User: Which surface of the target, a DUF4357 domain-containing protein from the Terrabacteria group, does this minibinder cover?

Target: MIEAKCKRTDEGFVVLKNSMIEIIDSVAIPKSIKELRKEYINKNEIIDGRISKNYLFNSSSYAAAFVLGTNANGKTHWKTENGISLKDLEENEMK

Starting binder: SSAAELSIRIRPEEDYARVVGAMSEEDLNRLRDEFFAKYPDVERDTRRGRHSLLQFILNKVGQ

Here is the predicted structure of the unmutated complex.
């Protein structure tokens, strides 16, 4: 199983170096994310489908869209190692 | 703040086809029609078109 990883921080969501990404853009990809992926490809920062740097995103959904190449709800796509969605994790933290 | 590590699986195209292949024909036809109504200019028989449709379907069924 090939995966992308991120860390939740006070500044946002950091997609980690060596994360695999989907290299095919869907038609639903947000324009800003499409341009960002194109920029990183042009700068040789994506090598063999893996990012070579950490990248910080302001939202979990933009982080998810970046790695999936499509619009995405980050709350449902990002999961802990135990399979708990970010949405459920946040709800549990509020109790 | 939490430093919990999160992940997303980057599935190969054949895994997407297997997941979609387990769906009923009725559900697939409904979602396909909805997708192409939203994106009428997408060519059905291209890699980008097929990938885009698969991502749309997976988002609708909750992955």
């Amino acid at each position: 199983m090939i995966e992308a990883k991120c860390k939740r921080t006070d500044e946002g969501f950091v997609v980690l170096k060596n994360s695999m990404i989907e290299i095919i853009d869907s038609v639903a990809i947000p324009k800003s994310i499409k341009e960002l992926r194109k920029e990183y490809i042009n700068k040789n920062e994506i090598i063999d489908g893996r990012i070579s740097k950490n990248y910080l995103f302001n939202s979990s959904s933009y982080a998810a869209a970046f790695v999936l190449g499509t619009n995405a709800n980050g709350k449902t796509h990002w999961k802990t190692e135990n399979g708990i969605s970010l949405k459920d994790l946040e709800e549990n933290e509020m109790k | 703040s939490s430093a919990a590590e999160l992940s997303i699986r980057i599935r190969p195209e054949e895994d997407y086809a297997r997941v979609v292949g387990a769906m009923s024909e009725e559900d697939l036809n409904r979602l396909r029609d909805e997708f192409f109504a939203k994106y009428p200019d997408v060519e059905r028989d291209t890699r980008r078109g097929r990938h885009s449709l698969l991502q749309f379907i997976l988002n609708k069924v909750g992955q």

Reply: The binder's first strand pairs with target strands at Ile2 to Cys6 and at Lys79, while its helices cover target loops around Val27 and Asn71. All structures and binding effects here are computed, not measured.

User: How does the variant I8N/Q55E compare with this parent sequence?

Reply: Binder Ile8 nestles against target Ala64, Leu68, His77 and Trp78, and binder Gln55 against Thr70. The pair is predicted to be deleterious. No reliable pose emerges, perhaps because asparagine suits that greasy pocket poorly, though neither swap is isolated.

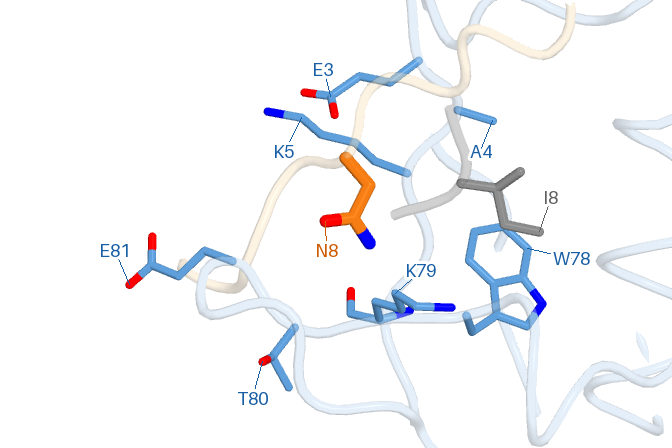
I8N overlaid on the parent pose near target Ala4 and Trp78, with the old side chain gray, the new orange and target residues blue. The close-ups each come from a single predicted structure, whose polar contacts are dashed; some don't hold up in repeat predictions, and the text doesn't count them.

User: What about S2P/N59D?

Reply: Binder Ser2 grazes target Arg8, and binder Asn59 hydrogen-bonds to the Asn71 backbone. The predicted effect is neutral, so the parent sequence stays. Pro2 still grazes Arg8, while Asp59 only brushes target Asn73.

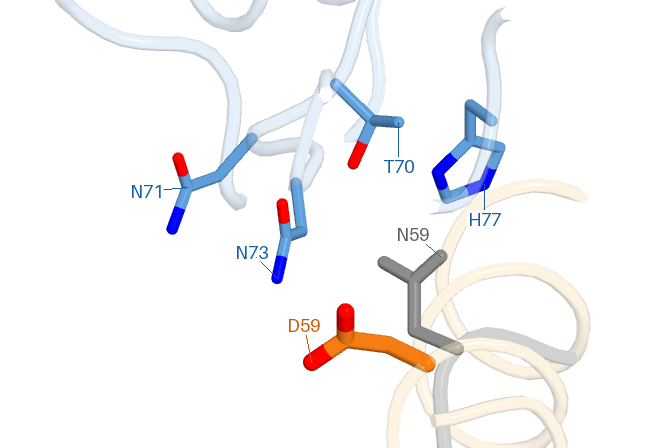
N59D beside target Asn71 and Asn73.

User: And R11H/N59H?

Reply: Binder Arg11 has no steady partner, while Asn59 holds the target's Asn71 backbone. These swaps are predicted to be tolerated, without gain. His11 stays free and His59 skims Asn71, suggesting that backbone bond matters little here.

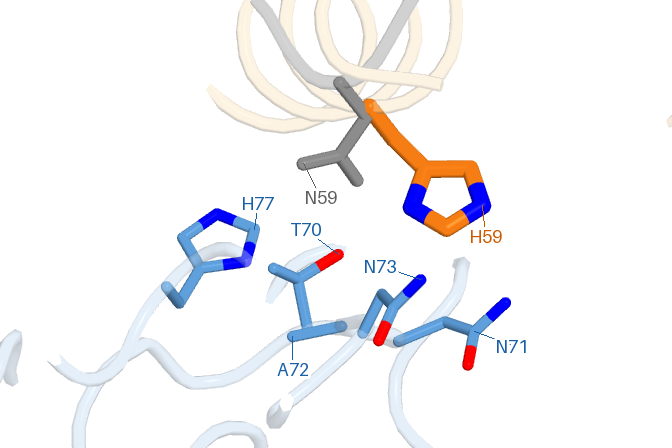
N59H beside target Asn71 and His77.

User: What does I10V do?

Reply: Binder Ile10 pairs with target Ile2 and also contacts Glu3, Ala4, Met20 to Glu22, and Val67. The swap is predicted to be strongly beneficial and enters the parent sequence. Val10 keeps only the Ile2 contacts, and binder Asn59 gains a hydrogen bond to target Asn71. The smaller side chain may seat this strand more comfortably.

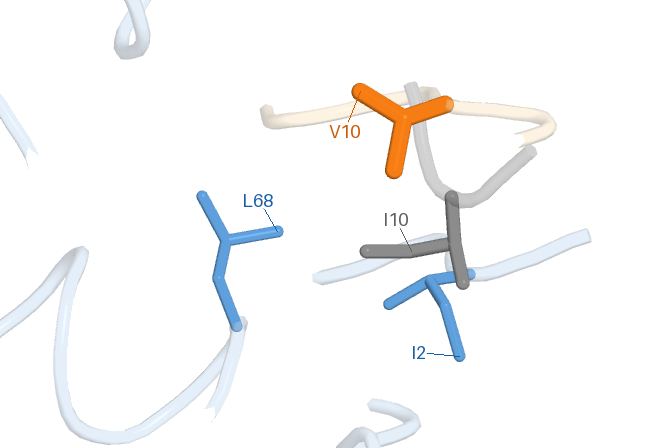
I10V near target Ile2 and Leu68.

User: How about L6P/R47L?

Reply: Binder Leu6 pairs with target Cys6 and lies against Trp78 and Leu86, while binder Arg47 rests on Ile24. This variant is predicted to be severely damaging, with no dependable pose. Proline lacks the amide hydrogen used in strand pairing, which may contribute.

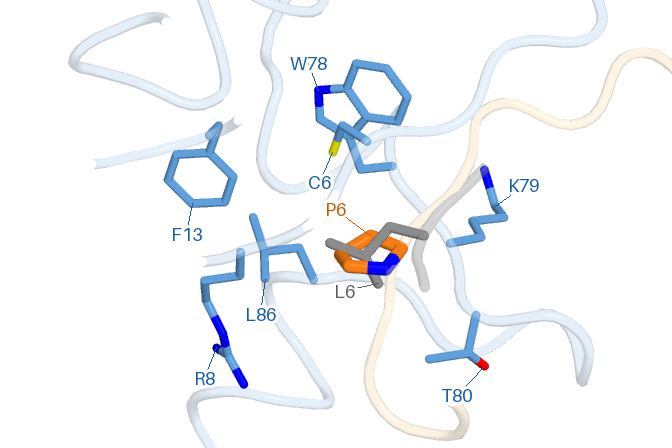
L6P among target Cys6, Trp78 and Leu86.

User: And R47L alone?

Reply: Replacing just the arginine on target Ile24 is predicted to be strongly deleterious. The binder again cannot be placed confidently, even without the proline. That single contact does not explain so large a loss.

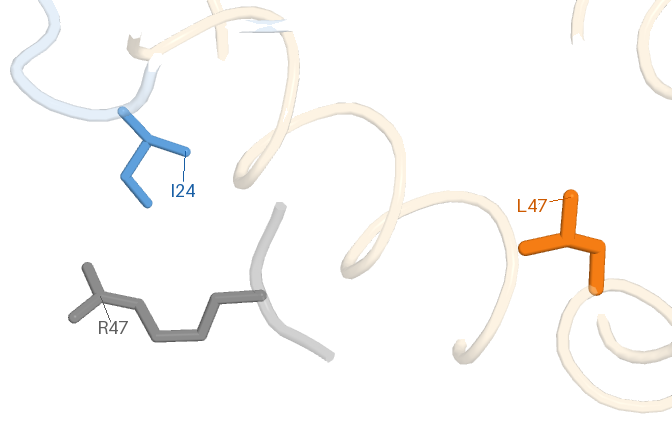
R47L overlaid on the parent pose beside target Ile24.

User: What happens with V10I/N59D?

Reply: Binder Val10 sits on target Ile2, and binder Asn59 bonds to Asn71. Together the swaps are predicted to be very damaging. Ile10 adds target Glu3 and Met20, but Asp59 has no steady partner and binder Arg9 loses its salt bridge to Glu3. Either loss could matter.

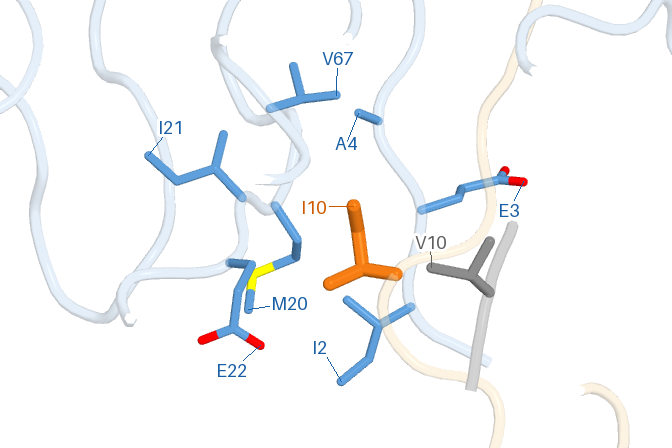
V10I near target Ile2, Glu3 and Met20.

User: What about R9V?

Reply: Binder Arg9 lies along target Glu3, forming that salt bridge. Valine is predicted to be deleterious. It still touches Glu3, so the missing positive charge is the likely cost.

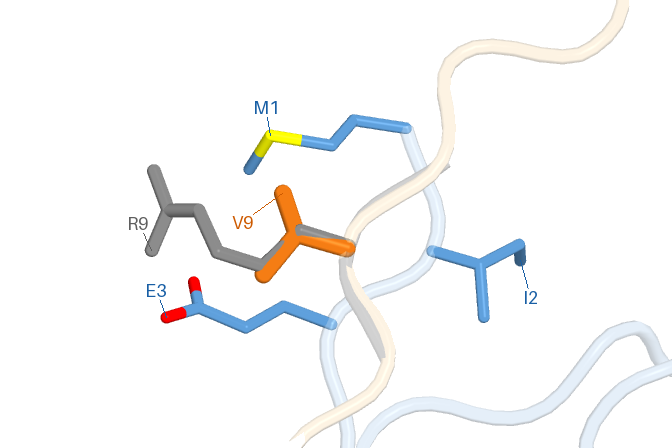
R9V beside target Glu3.

User: And N59D by itself?

Reply: Binder Asn59 hydrogen-bonds to target Asn71. In this parent sequence, aspartate is predicted to be strongly deleterious. It finds no lasting contact, plausibly because it cannot donate a hydrogen bond and has no substitute partner here.

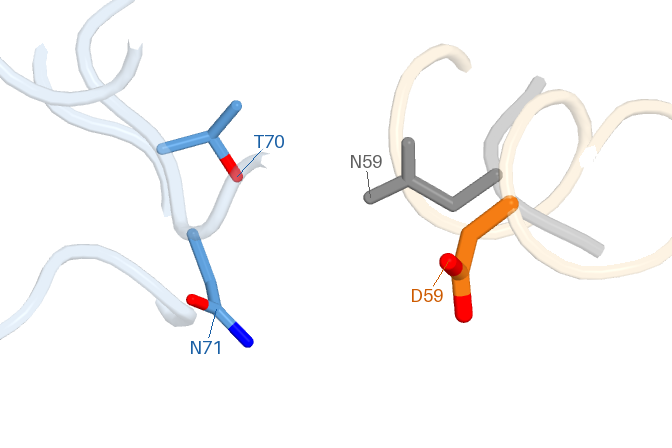
N59D beside target Thr70 and Asn71.

User: How does S2P/N59D fare on this parent sequence?

Reply: Binder Ser2 is now unengaged, while Asn59 holds target Asn71. The pair is predicted to be damaging. Asp59 again lacks a partner, but Pro2 makes a backbone hydrogen bond to target Arg8 and touches Glu93, possibly softening the loss.

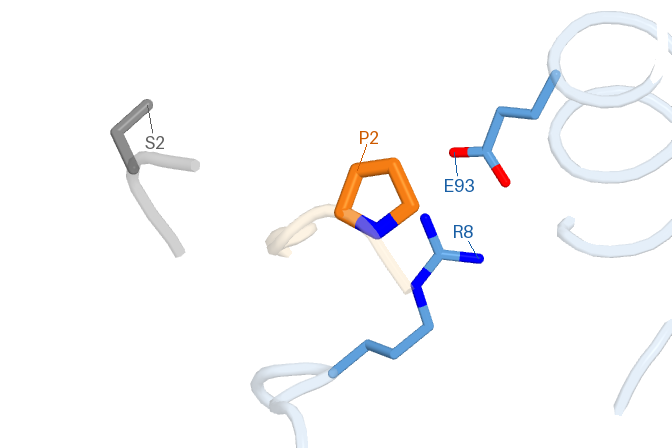
S2P near target Arg8 and Glu93.

User: What of R9I?

Reply: This replaces the arginine bridging to target Glu3, and is predicted to be severely damaging. Ile9 hardly reaches target Ile2 or Glu3, and binder Asn59 loses its Asn71 bond. Hydrophobic bulk seems a poor substitute for the charge pair.

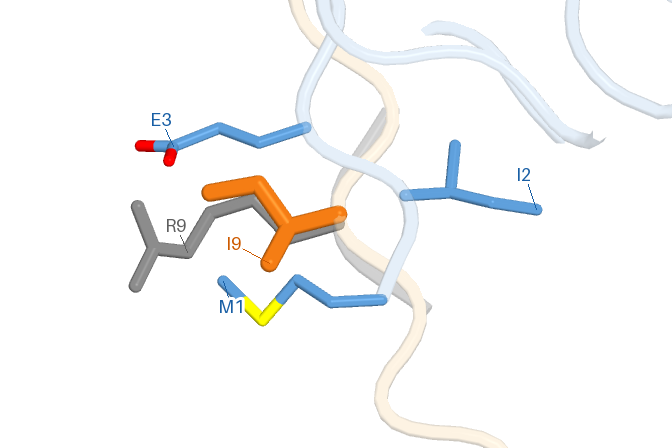
R9I beside target Ile2 and Glu3.

User: And R9V/V10I?

Reply: Binder Arg9 and Val10 engage target Glu3 and Ile2, respectively. The predicted effect is strongly deleterious. Val9 meets target Met1 and Ile10 adds Ile21, which apparently cannot offset losing the salt bridge and the bond to Asn71.

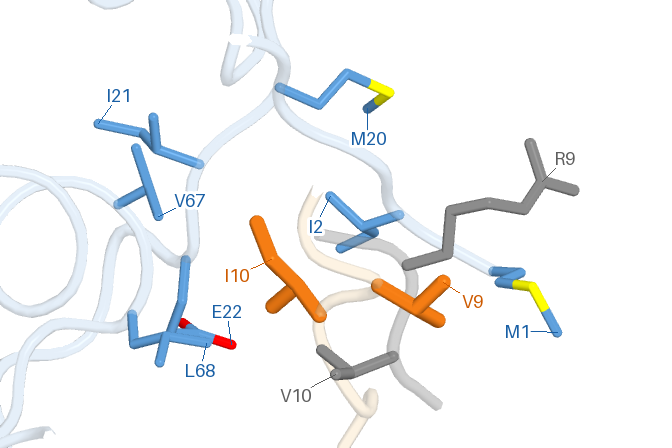
R9V/V10I near target Met1, Ile2 and Ile21.

User: What does S2P/Q55Y do?

Reply: Binder Ser2 has no stable contact, and Gln55 leans on target Thr70. The variant is predicted to be advantageous and becomes the parent sequence. Tyr55 keeps Thr70, and Pro2 engages target Arg8 and Glu93. Binder Ala4 and Leu6 gain target Arg8 and Phe13, though binder Glu5 loses its bridge to Lys5. Proline may organize the strand's start, but the swaps are not separated.

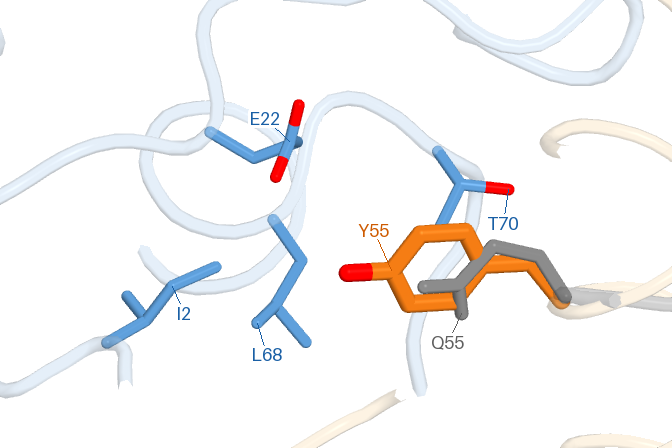
Q55Y near target Glu22 and Thr70.

User: How about A4W/I8N?

Reply: Binder Ala4 pairs with target Arg8, and Ile8 fills the pocket at target Ala64, His77 and Trp78. This is predicted to be highly damaging, leaving no trustworthy pose. Crowding by tryptophan, burial of a polar asparagine, or both could be responsible.

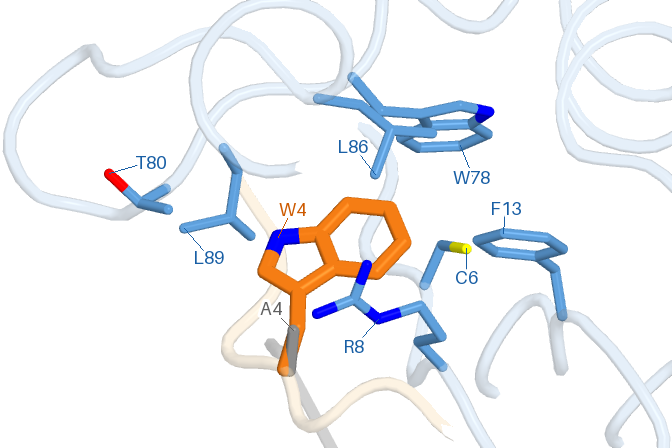
A4W near target Arg8 and Phe13.

User: And I8F/R48I?

Reply: Binder Ile8 occupies that pocket, while Arg48 touches target Val27 near the like-charged Lys34. The variant is predicted to be neutral and is not kept. The pose shifts: Phe8 takes over binder Leu6's site at target Cys6, Leu6 pairs with target Arg8, and Pro2 loses its contacts. The strand seemingly slides two residues to accommodate the ring.

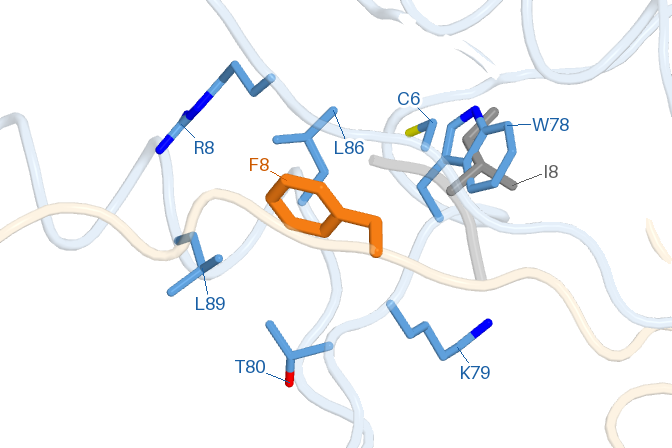
I8F among target Cys6, Trp78 and Leu86.

User: What about I8R/R48F?

Reply: The same binder residues change, at the target's Trp78 pocket and Val27. The result is predicted to be strongly deleterious, with no credible placement. Burying a charge at position 8 is a plausible cause, though Phe48 may contribute.

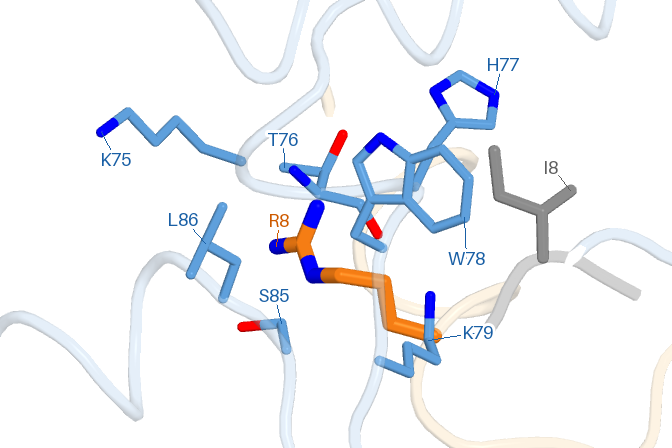
I8R overlaid on the parent pose near target His77 and Trp78.

User: How does V10I/N59D fare on this parent sequence?

Reply: Binder Val10 pairs with target Ile2, and binder Asn59 bonds to Asn71's backbone and side chain. Here the pair is predicted to be beneficial and is carried forward. Ile10 contacts target Ile2 and Leu68. Asp59 rests on target Ala72 and hydrogen-bonds to His77 and the Asn73 backbone, while binder Tyr55 gains a bond to Glu22. Since these swaps fare badly with Ser2 and Gln55, the new arrangement probably depends on nearby Tyr55, on Pro2, or on both.

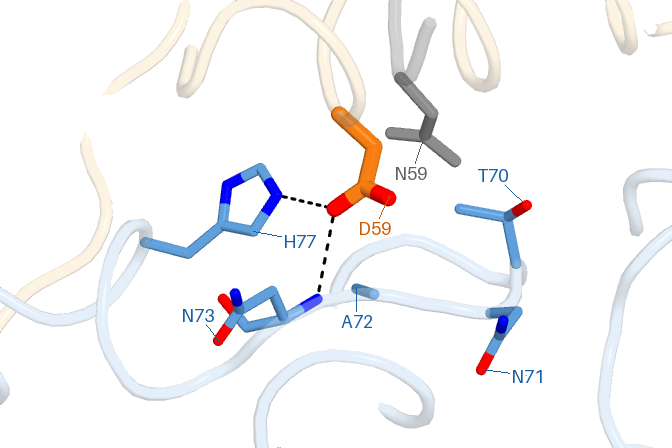
N59D beside target Ala72, Asn73 and His77.

User: And R9V in this setting?

Reply: Binder Arg9 still bridges to target Glu3. The swap is predicted to be severely damaging. The pose shifts, with Val9 pairing to target Lys79 and binder Pro2 and Ala4 losing their bonds to Arg8. The salt bridge may help keep the strand aligned.

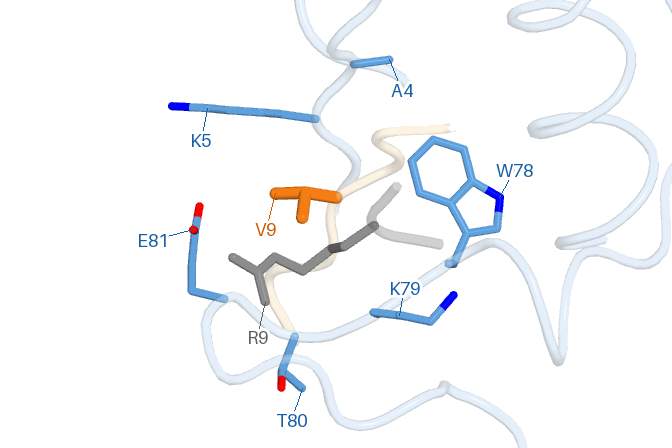
R9V near target Lys5 and Lys79.

User: What about S1K/D59H?

Reply: Binder Ser1 grazes target Asp10, while Asp59 engages target Ala72, Asn73 and His77. A strongly deleterious effect is predicted. Lys1 and His59 make only glancing contacts, and binder Tyr55 loses target Glu22 and Leu68. Disruption around position 59 is the likelier cause, though it is not isolated.

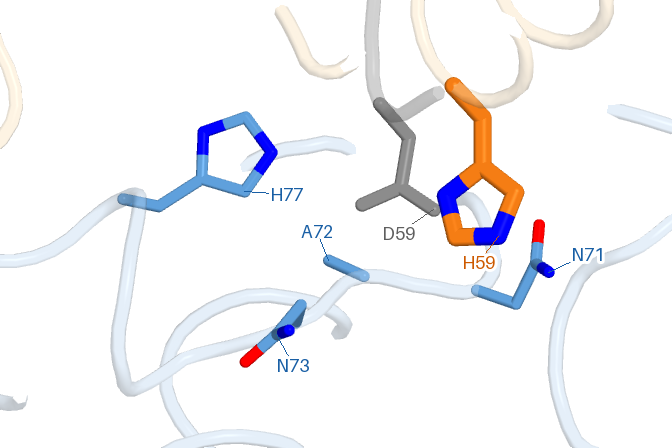
D59H beside target Asn71, Asn73 and His77.

User: Which sequence ranks highest?

Reply: The one carrying S2P/Q55Y/N59D, with Ile10 as at the start. Its modelled interface is confident, and the combination is predicted to be strongly advantageous over the starting binder.

Best binder: SPAAELSIRIRPEEDYARVVGAMSEEDLNRLRDEFFAKYPDVERDTRRGRHSLLYFILDKVGQ

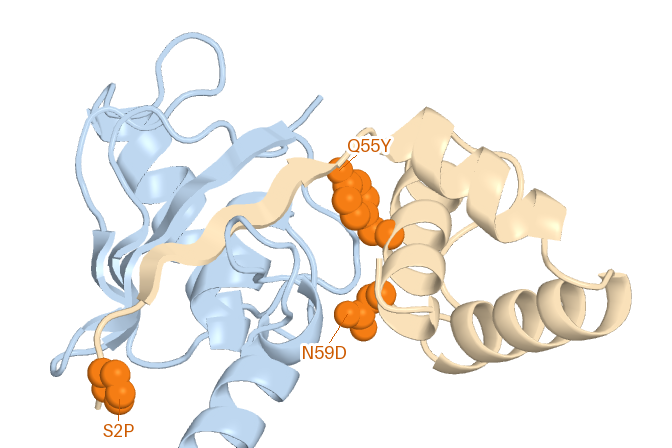
The whole complex, with the target pale blue, the binder pale orange and the S2P/Q55Y/N59D side chains as orange spheres.

User: What does this target want from a binder?

Reply: The predictions favor a paired strand with aliphatic Leu6 and Ile8 against target Trp78, and positive Arg9 facing target Glu3. They favor keeping binder Arg47, for unclear reasons, while binder Phe35, Tyr39, Val42, Arg48, His51 and Ser52 cover the target loop from Ile24 to Ala28.

Other binder positions act together. With Ser2 and Gln55, the predictions prefer the smaller Val10 and neutral Asn59. With Pro2 and aromatic Tyr55, they prefer Ile10 plus Asp59, whose carboxylate reaches target Asn73 and His77. They disfavor valine or isoleucine at 9 and, judging only from paired swaps, polar or charged residues at 8 and histidine in place of Asp59. Proline at 6 is chemically suspect, though never assessed alone.